# Designing a minibinder against a MaoC-like protein

The target is a MaoC-like domain-containing protein from Hyphomicrobiales, possibly just one domain of it. The site spans a helix, a neighbouring strand and nearby loops. The binder is a 63-residue miniprotein.

Target sequence: MHESDIAAFVALSGDDYEAHTDAEVMASSSFGGIIAHGALLVGYMSAAGTKAIRLARERGNDCTPVALGYDRLRFVAPVFPGDELKVTYEVKSVDMERRRSLADVVITNQSGTTVAVAEHVMKWLPK

Starting binder: SDPDLVAFRRELNAIMAPGKTPAPEIQRQIARLHDEARARGDREHESEAQYAMQLFALKVEVN

In silico complex, binder last:
């Protein structure tokens, strides 16, 4: 996570709350510095979903999947500039009647600390 | 819809349902259903089991 990524998300989203923008204010806070938006992290979850689609395609799946949403999305630790994030996306079940997958999505930092969690629902539409 | 195919989909759903069964054991159960369907020439059941095999326990890590 670079400070420039946070600034780009501010510009994109308009979410310029001081926790994301004001280093001087945040230096005196319990966080000790600016923090990334939780919503920015959902973008990384979405990118992991795209890689999951590509892996399914390599296994012979020919669907055109669409993301339906995230359930039980939580931001459970702050993310600072300089943090190295890992997104793990794992399909835990498939509903053969509804053609939906349910995946656990977890973001961890360089220390192995969980920073965000969600369940991702994808619909696997036939081609 | 074909009641036999609906029942097979529900069997696959039950195997994959969240629980205590480790993912490798679930994968082996799906593979068994796939191989059995192929052996009896049931192309529809084979295709359903293959679809489950393509998606279940699919895992990626992104840095």
């Amino acid at each position: 996570m670079h400070e420039s990524d946070i600034a780009a998300f501010v510009a994109l989203s308009g979410d310029d709350y001081e926790a994301h923008t004001d280093a001087e204010v945040m230096a005196s806070s319990s966080f000790g510095g600016i923090i990334a938006h939780g919503a920015l992290l959902v973008g990384y979850m979405s990118a992991a979903g795209t890689k999951a689609i590509r892996l399914a395609r390599e296994r012979g799946n020919d669907c055109t999947p669409v993301a339906l949403g995230y359930d039980r999305l939580r931001f459970v630790a702050p993310v600072f500039p300089g943090d190295e994030l890992k997104v793990t996306y794992e399909v835990k079940s498939v509903d053969m009647e509804r053609r939906r997958s349910l995946a656990d999505v977890v973001i961890t930092n360089q220390s192995g600390t969980t920073v965000a969690v969600a369940e991702h629902v994808m619909k696997w539409l036939p081609k | 819809s074909d009641p036999d195919l609906v029942a097979f989909r529900r069997e696959l759903n039950a195997i994959m349902a969240p629980g205590k069964t480790p993912a490798p054991e679930i994968q082996r159960q799906i593979a068994r259903l796939h191989d059995e369907a192929r052996a009896r020439g049931d192309r529809e059941h084979e295709s359903e089991a293959q679809y489950a095999m393509q998606l279940f326990a699919l895992k990626v890590e992104v840095n």

All structures and effects here are computed, not measured. Substitutions are always in the binder, and each mutant is made from, and compared with, the best design so far.

## Helix 3 and the adjoining strand

How would Y51M, in helix 3, change the interaction with the target?

Result: It is predicted to strengthen it, and this mutant becomes the best design so far. Methionine touches the same target residues as tyrosine: Met96, Arg99 and Trp124. Its flexible side chain may fit them better, though the contacts alone do not explain the gain.

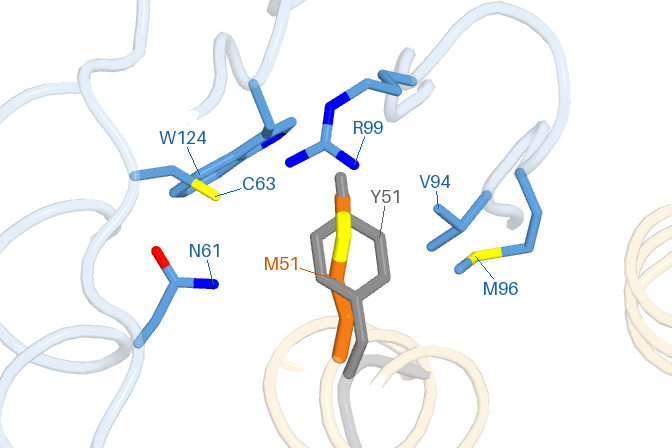
Y51M near target Met96, Arg99 and Trp124, with the old side chain gray, the new one orange and target residues blue. In every panel, a dashed line is a polar contact in that particular model; the discussion ignores those that don't recur across predictions.

What does F56Y, in the loop after helix 3, do to recognition of the target?

Result: Predicted recognition is essentially the same, and Phe56 stays. Phenylalanine lies against target Lys92 and Ser93, whereas tyrosine keeps only Ser93. The added hydroxyl finds no steady partner.

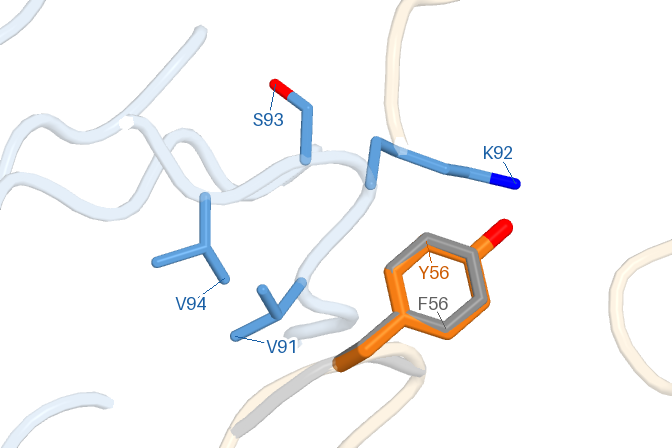
F56Y beside target Lys92 and Ser93.

Do P18S, in a loop, and A57G, in the strand, make this a weaker binder?

Result: Yes, it is predicted to be weaker. Serine loses the proline's contact with target Ser93, while glycine preserves the backbone hydrogen bond to target Val91. Both substitutions add flexibility, which may loosen the interface, but their effects cannot be separated.

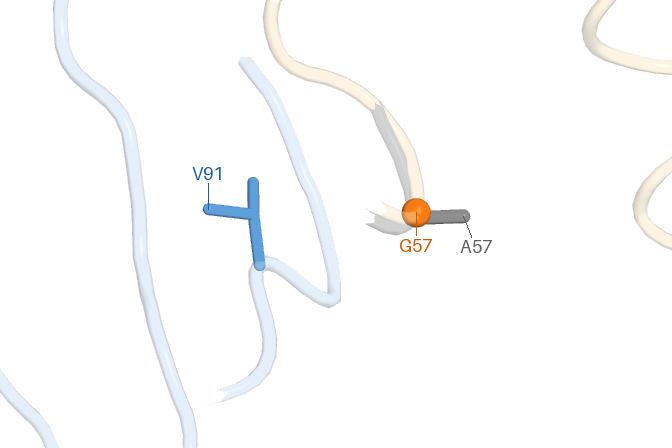
A57G beside target Val91.

L58Y with V62E, both in the strand: keep or toss?

Result: Toss; predicted binding is far worse. Binder Leu58 nestles among target Ala52, Leu55, Ala56, Arg59 and Val91. Tyrosine adds hydrogen bonds but stops packing against Ala52 and Val91. Glu62 trades valine's packing on target Ala48 and Lys51 for a salt bridge to that lysine. Polar gains seem a poor exchange for nonpolar fit here.

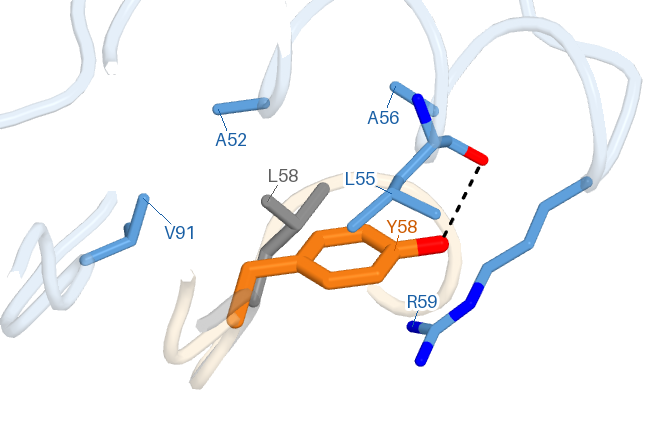
L58Y among target Ala52, Leu55, Ala56, Arg59 and Val91.

## Helix 1, the strand and helix 3

How would N13V, in helix 1, together with A57W change the interaction?

Result: They are predicted to weaken it greatly. Binder Asn13 hydrogen-bonds to target Asp95 and the Met96 backbone, which valine's side chain cannot do. Trp57 reaches target Glu90 but loses the backbone bond to Val91. Either loss could be responsible.

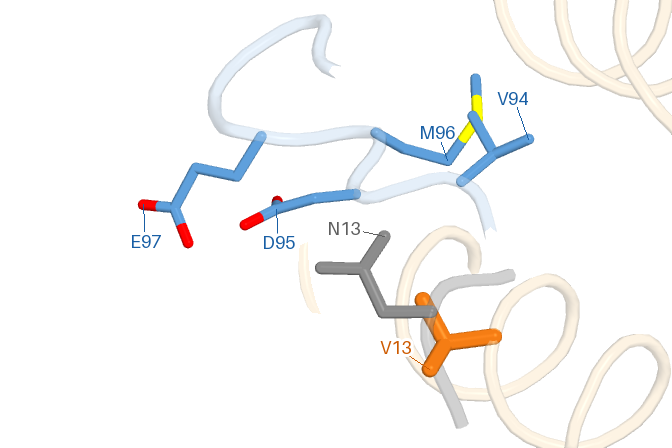
N13V near target Val94, Asp95, Met96 and Glu97.

How does L58W affect recognition?

Result: Recognition suffers in the prediction. Tryptophan retains the backbone bond to target Val91, but of leucine's packing partners only target Arg59 remains. The ring is probably too bulky for the groove between the target's helix and strand.

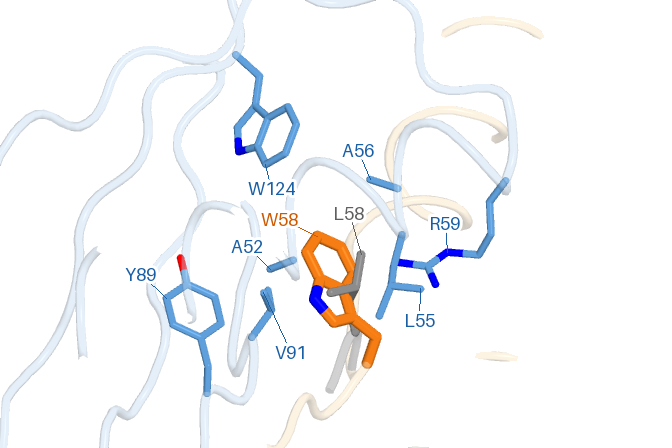
L58W with target Ala52, Leu55, Ala56, Arg59 and Val91.

Does L12P, in helix 1, make the binder weaker?

Result: Yes, far weaker by prediction. Leucine rests against target Met96, while proline makes no steady contact. Binder Arg9 also leaves Met96, and Asn13 leaves target Asp95. Proline lacks the backbone NH that a helix needs, so it probably distorts this stretch.

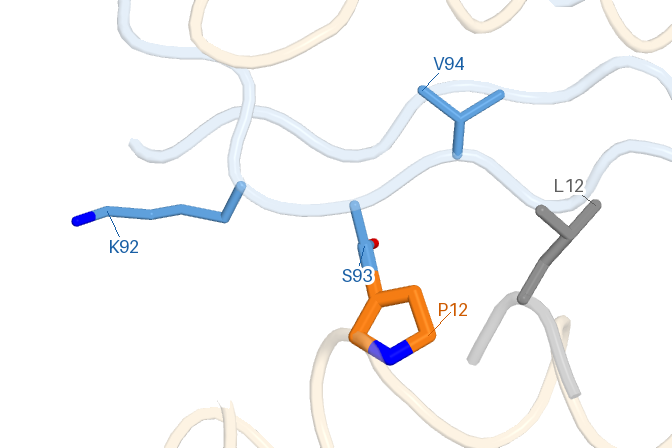
L12P near target Lys92, Ser93 and Val94, with the old binder laid onto the new pose.

L55R, in helix 3: keep or toss?

Result: Toss; modelled binding falls sharply. Like leucine, arginine touches target Val94 and Trp124, but it brings a positive charge close to target Arg99. Repulsion, and the cost of placing charge on a nonpolar patch, are the likely causes.

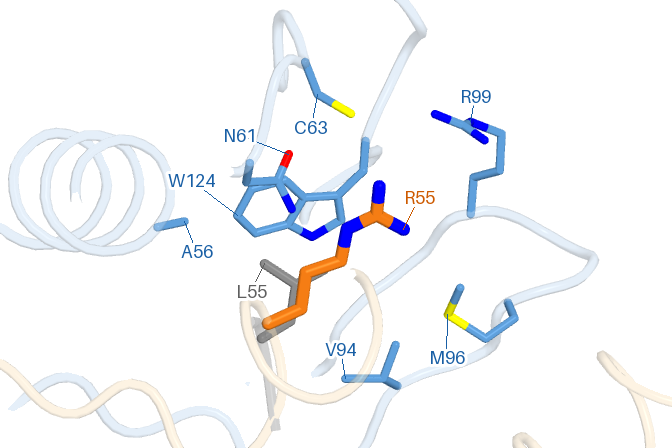
L55R near target Val94, Arg99 and Trp124.

How would E48N and Q50K, both in helix 3, change the interaction?

Result: They are expected to weaken it greatly. Asn48 keeps glutamate's contact with target Met96 and adds hydrogen bonds to its backbone and to Arg99. Position 50 makes no steady contact before or after. However, binder Arg9 loses Met96 and Arg10 loses target Glu97. The pair makes the binder more positive near Arg99, which may unsettle it, but neither substitution is tested alone.

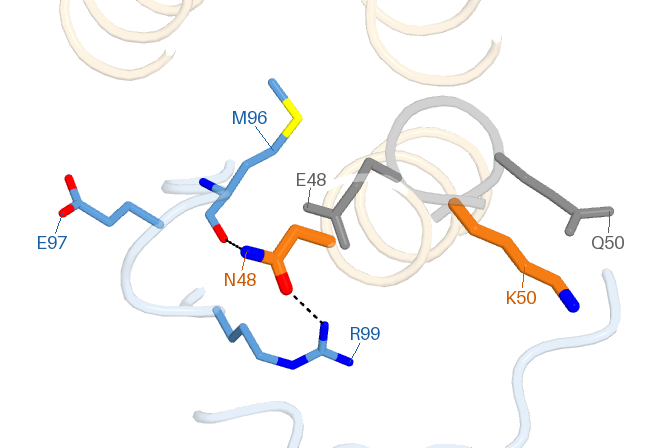
E48N and Q50K with target Met96, Glu97 and Arg99.

## Polar contacts and the binder's tail

What does N13G do to recognition?

Result: Predicted recognition declines. Glycine gives up asparagine's packing and hydrogen bonds at target Asp95 and Met96, and only grazes Val94. As with valine, no polar side chain is left to meet this stretch, and glycine may also soften the helix.

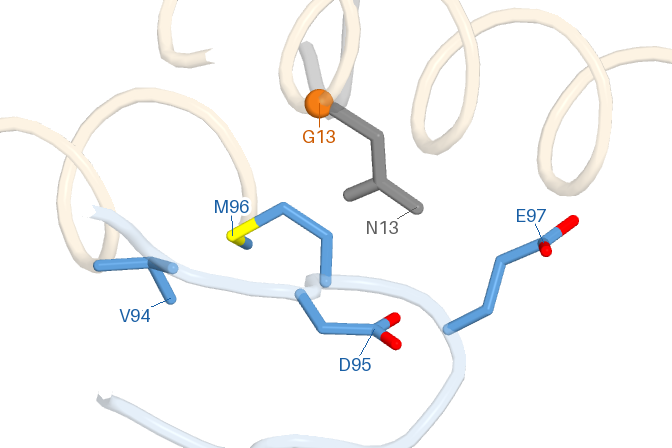
N13G near target Val94, Asp95, Met96 and Glu97.

Does N63L, at the binder's C-terminus, make it weaker?

Result: No, it is predicted to be about equivalent, and Asn63 stays. Asparagine brushes target Leu85 and Lys86, while leucine settles against Lys86. Extra packing at this edge seems to add little.

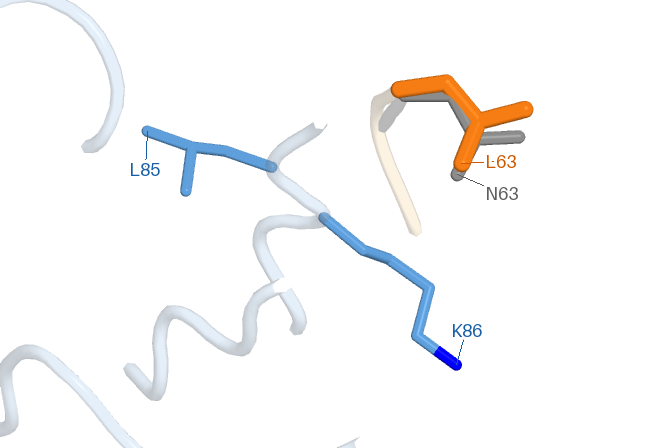
N63L beside target Leu85 and Lys86.

R10F, in helix 1: keep or toss?

Result: Toss; predicted binding worsens. Arginine forms a salt bridge with target Glu97, whereas uncharged phenylalanine finds no steady partner. Binder Arg9 picks up a bridge to Glu97, apparently without making up the loss.

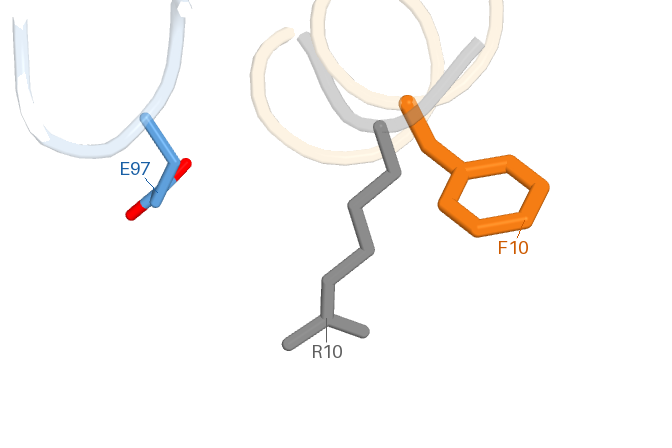
R10F and target Glu97.

## The strand pairing and the Met96 patch

How would L58D with V62I change the interaction?

Result: The pair is predicted to weaken it greatly. Asp58 loses all of leucine's steady contacts, and binder Ala57 also loses its backbone bond to target Val91. Ile62 keeps valine's contacts and adds packing on target Ala47 and Val87. A charge in the nonpolar groove is the likelier cause, though the pair does not isolate it.

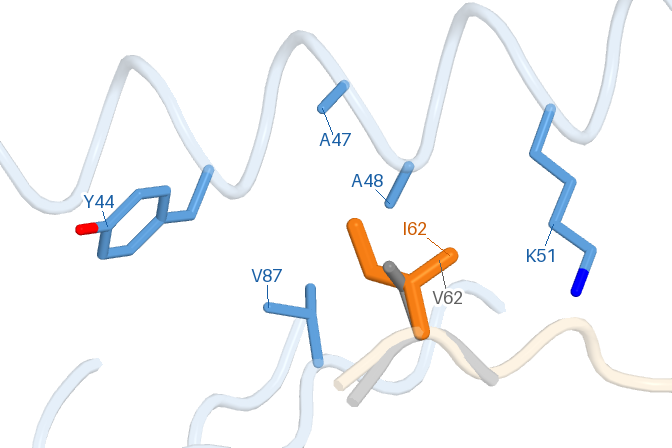
V62I among target Ala47, Ala48, Lys51 and Val87.

How does A52S, in helix 3, affect recognition?

Result: Recognition worsens in the model. Both side chains only skim target Met96, though binder Met16 loses its contact with that residue. A hydroxyl may disturb this nonpolar cluster, but the contacts offer little explanation.

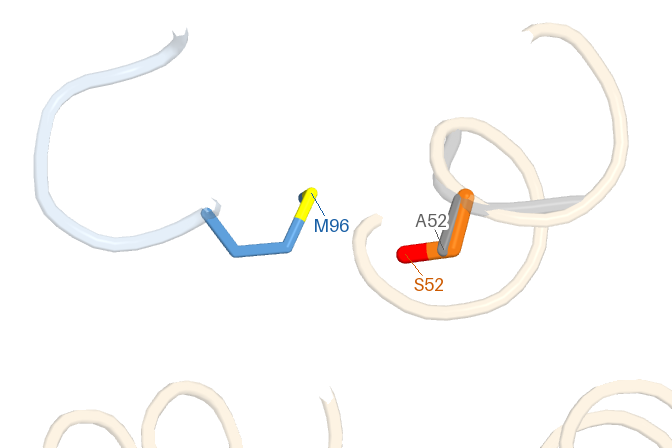
A52S beside target Met96.

Do P18E and A57L make the binder weaker?

Result: Yes, predicted binding is weaker. Glu18 loses proline's contact with target Ser93, and Leu57 loses alanine's backbone bond to target Val91. As with tryptophan, a larger residue at 57 accompanies disrupted strand pairing, though either substitution could account for the decline.

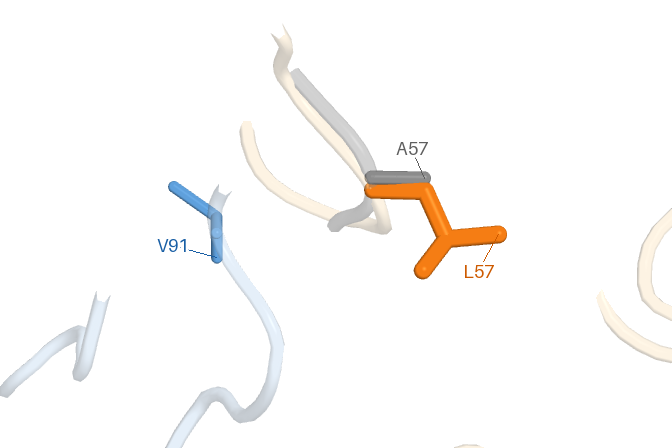
A57L beside target Val91.

N13T with K59R, in helix 1 and the strand: keep or toss?

Result: Keep; predicted binding improves, making this the best design so far. Thr13 drops asparagine's hydrogen bond to target Asp95 but still packs against it and still bonds to the Met96 backbone, unlike valine or glycine. At binder position 59, lysine simply rests on target Glu90, whereas arginine forms a salt bridge with it and also reaches Thr88. Both changes are plausible contributors, and neither can take the credit alone.

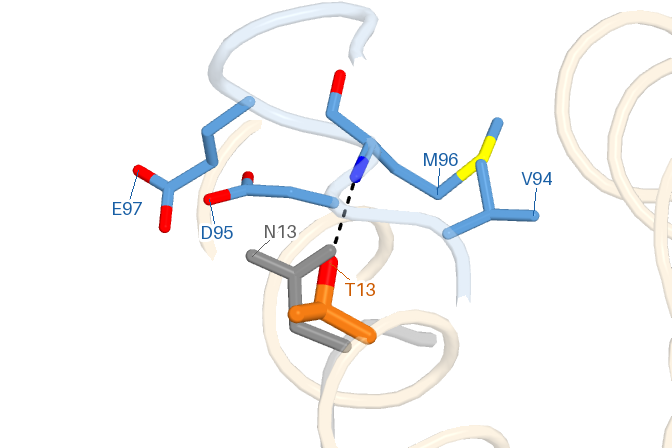
N13T near target Val94, Asp95, Met96 and Glu97.

## What this target wants from a binder

The best design overall carries Y51M, N13T and K59R. It is predicted to bind far better than the starting design, with a confidently modelled interface.

Final binder: SDPDLVAFRRELTAIMAPGKTPAPEIQRQIARLHDEARARGDREHESEAQMAMQLFALRVEVN

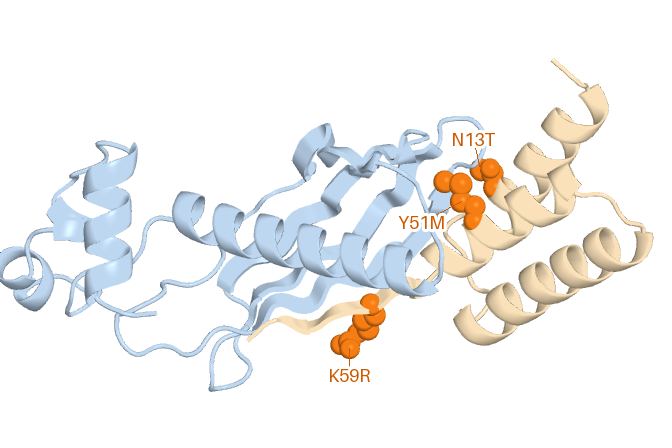
The final complex, with the target pale blue, the binder pale orange and side chains that differ from the start as orange spheres.

The predictions favor a binder strand that pairs with the target's, with binder Ala57 and Leu58 bonding to target Val91, Val60 to Tyr89, and Val62 to Val87. Medium-sized nonpolar side chains at 58, 60 and 62 pack against the target's helix, with leucine the best of those tried at 58.

They also favor nonpolar cover for target Val94, Met96 and Trp124, supplied by binder Leu12, Met16, Met51, Ala52 and Leu55. Around that patch, position 13 suits a polar side chain that can bond to the target's Met96 backbone. In the final model, binder Arg10, Arg59 and Glu48 meet opposite charges at target Glu97, Glu90 and Arg99, respectively.

The predictions argue against proline within helix 1, positive charge at 55, a hydroxyl at 52, and aromatic or charged residues at 58. Mutants replacing Pro18 or Ala57 also fare worse, though only paired substitutions test those positions. New hydrogen bonds or salt bridges do not ensure better predicted binding when existing packing or strand pairing is lost.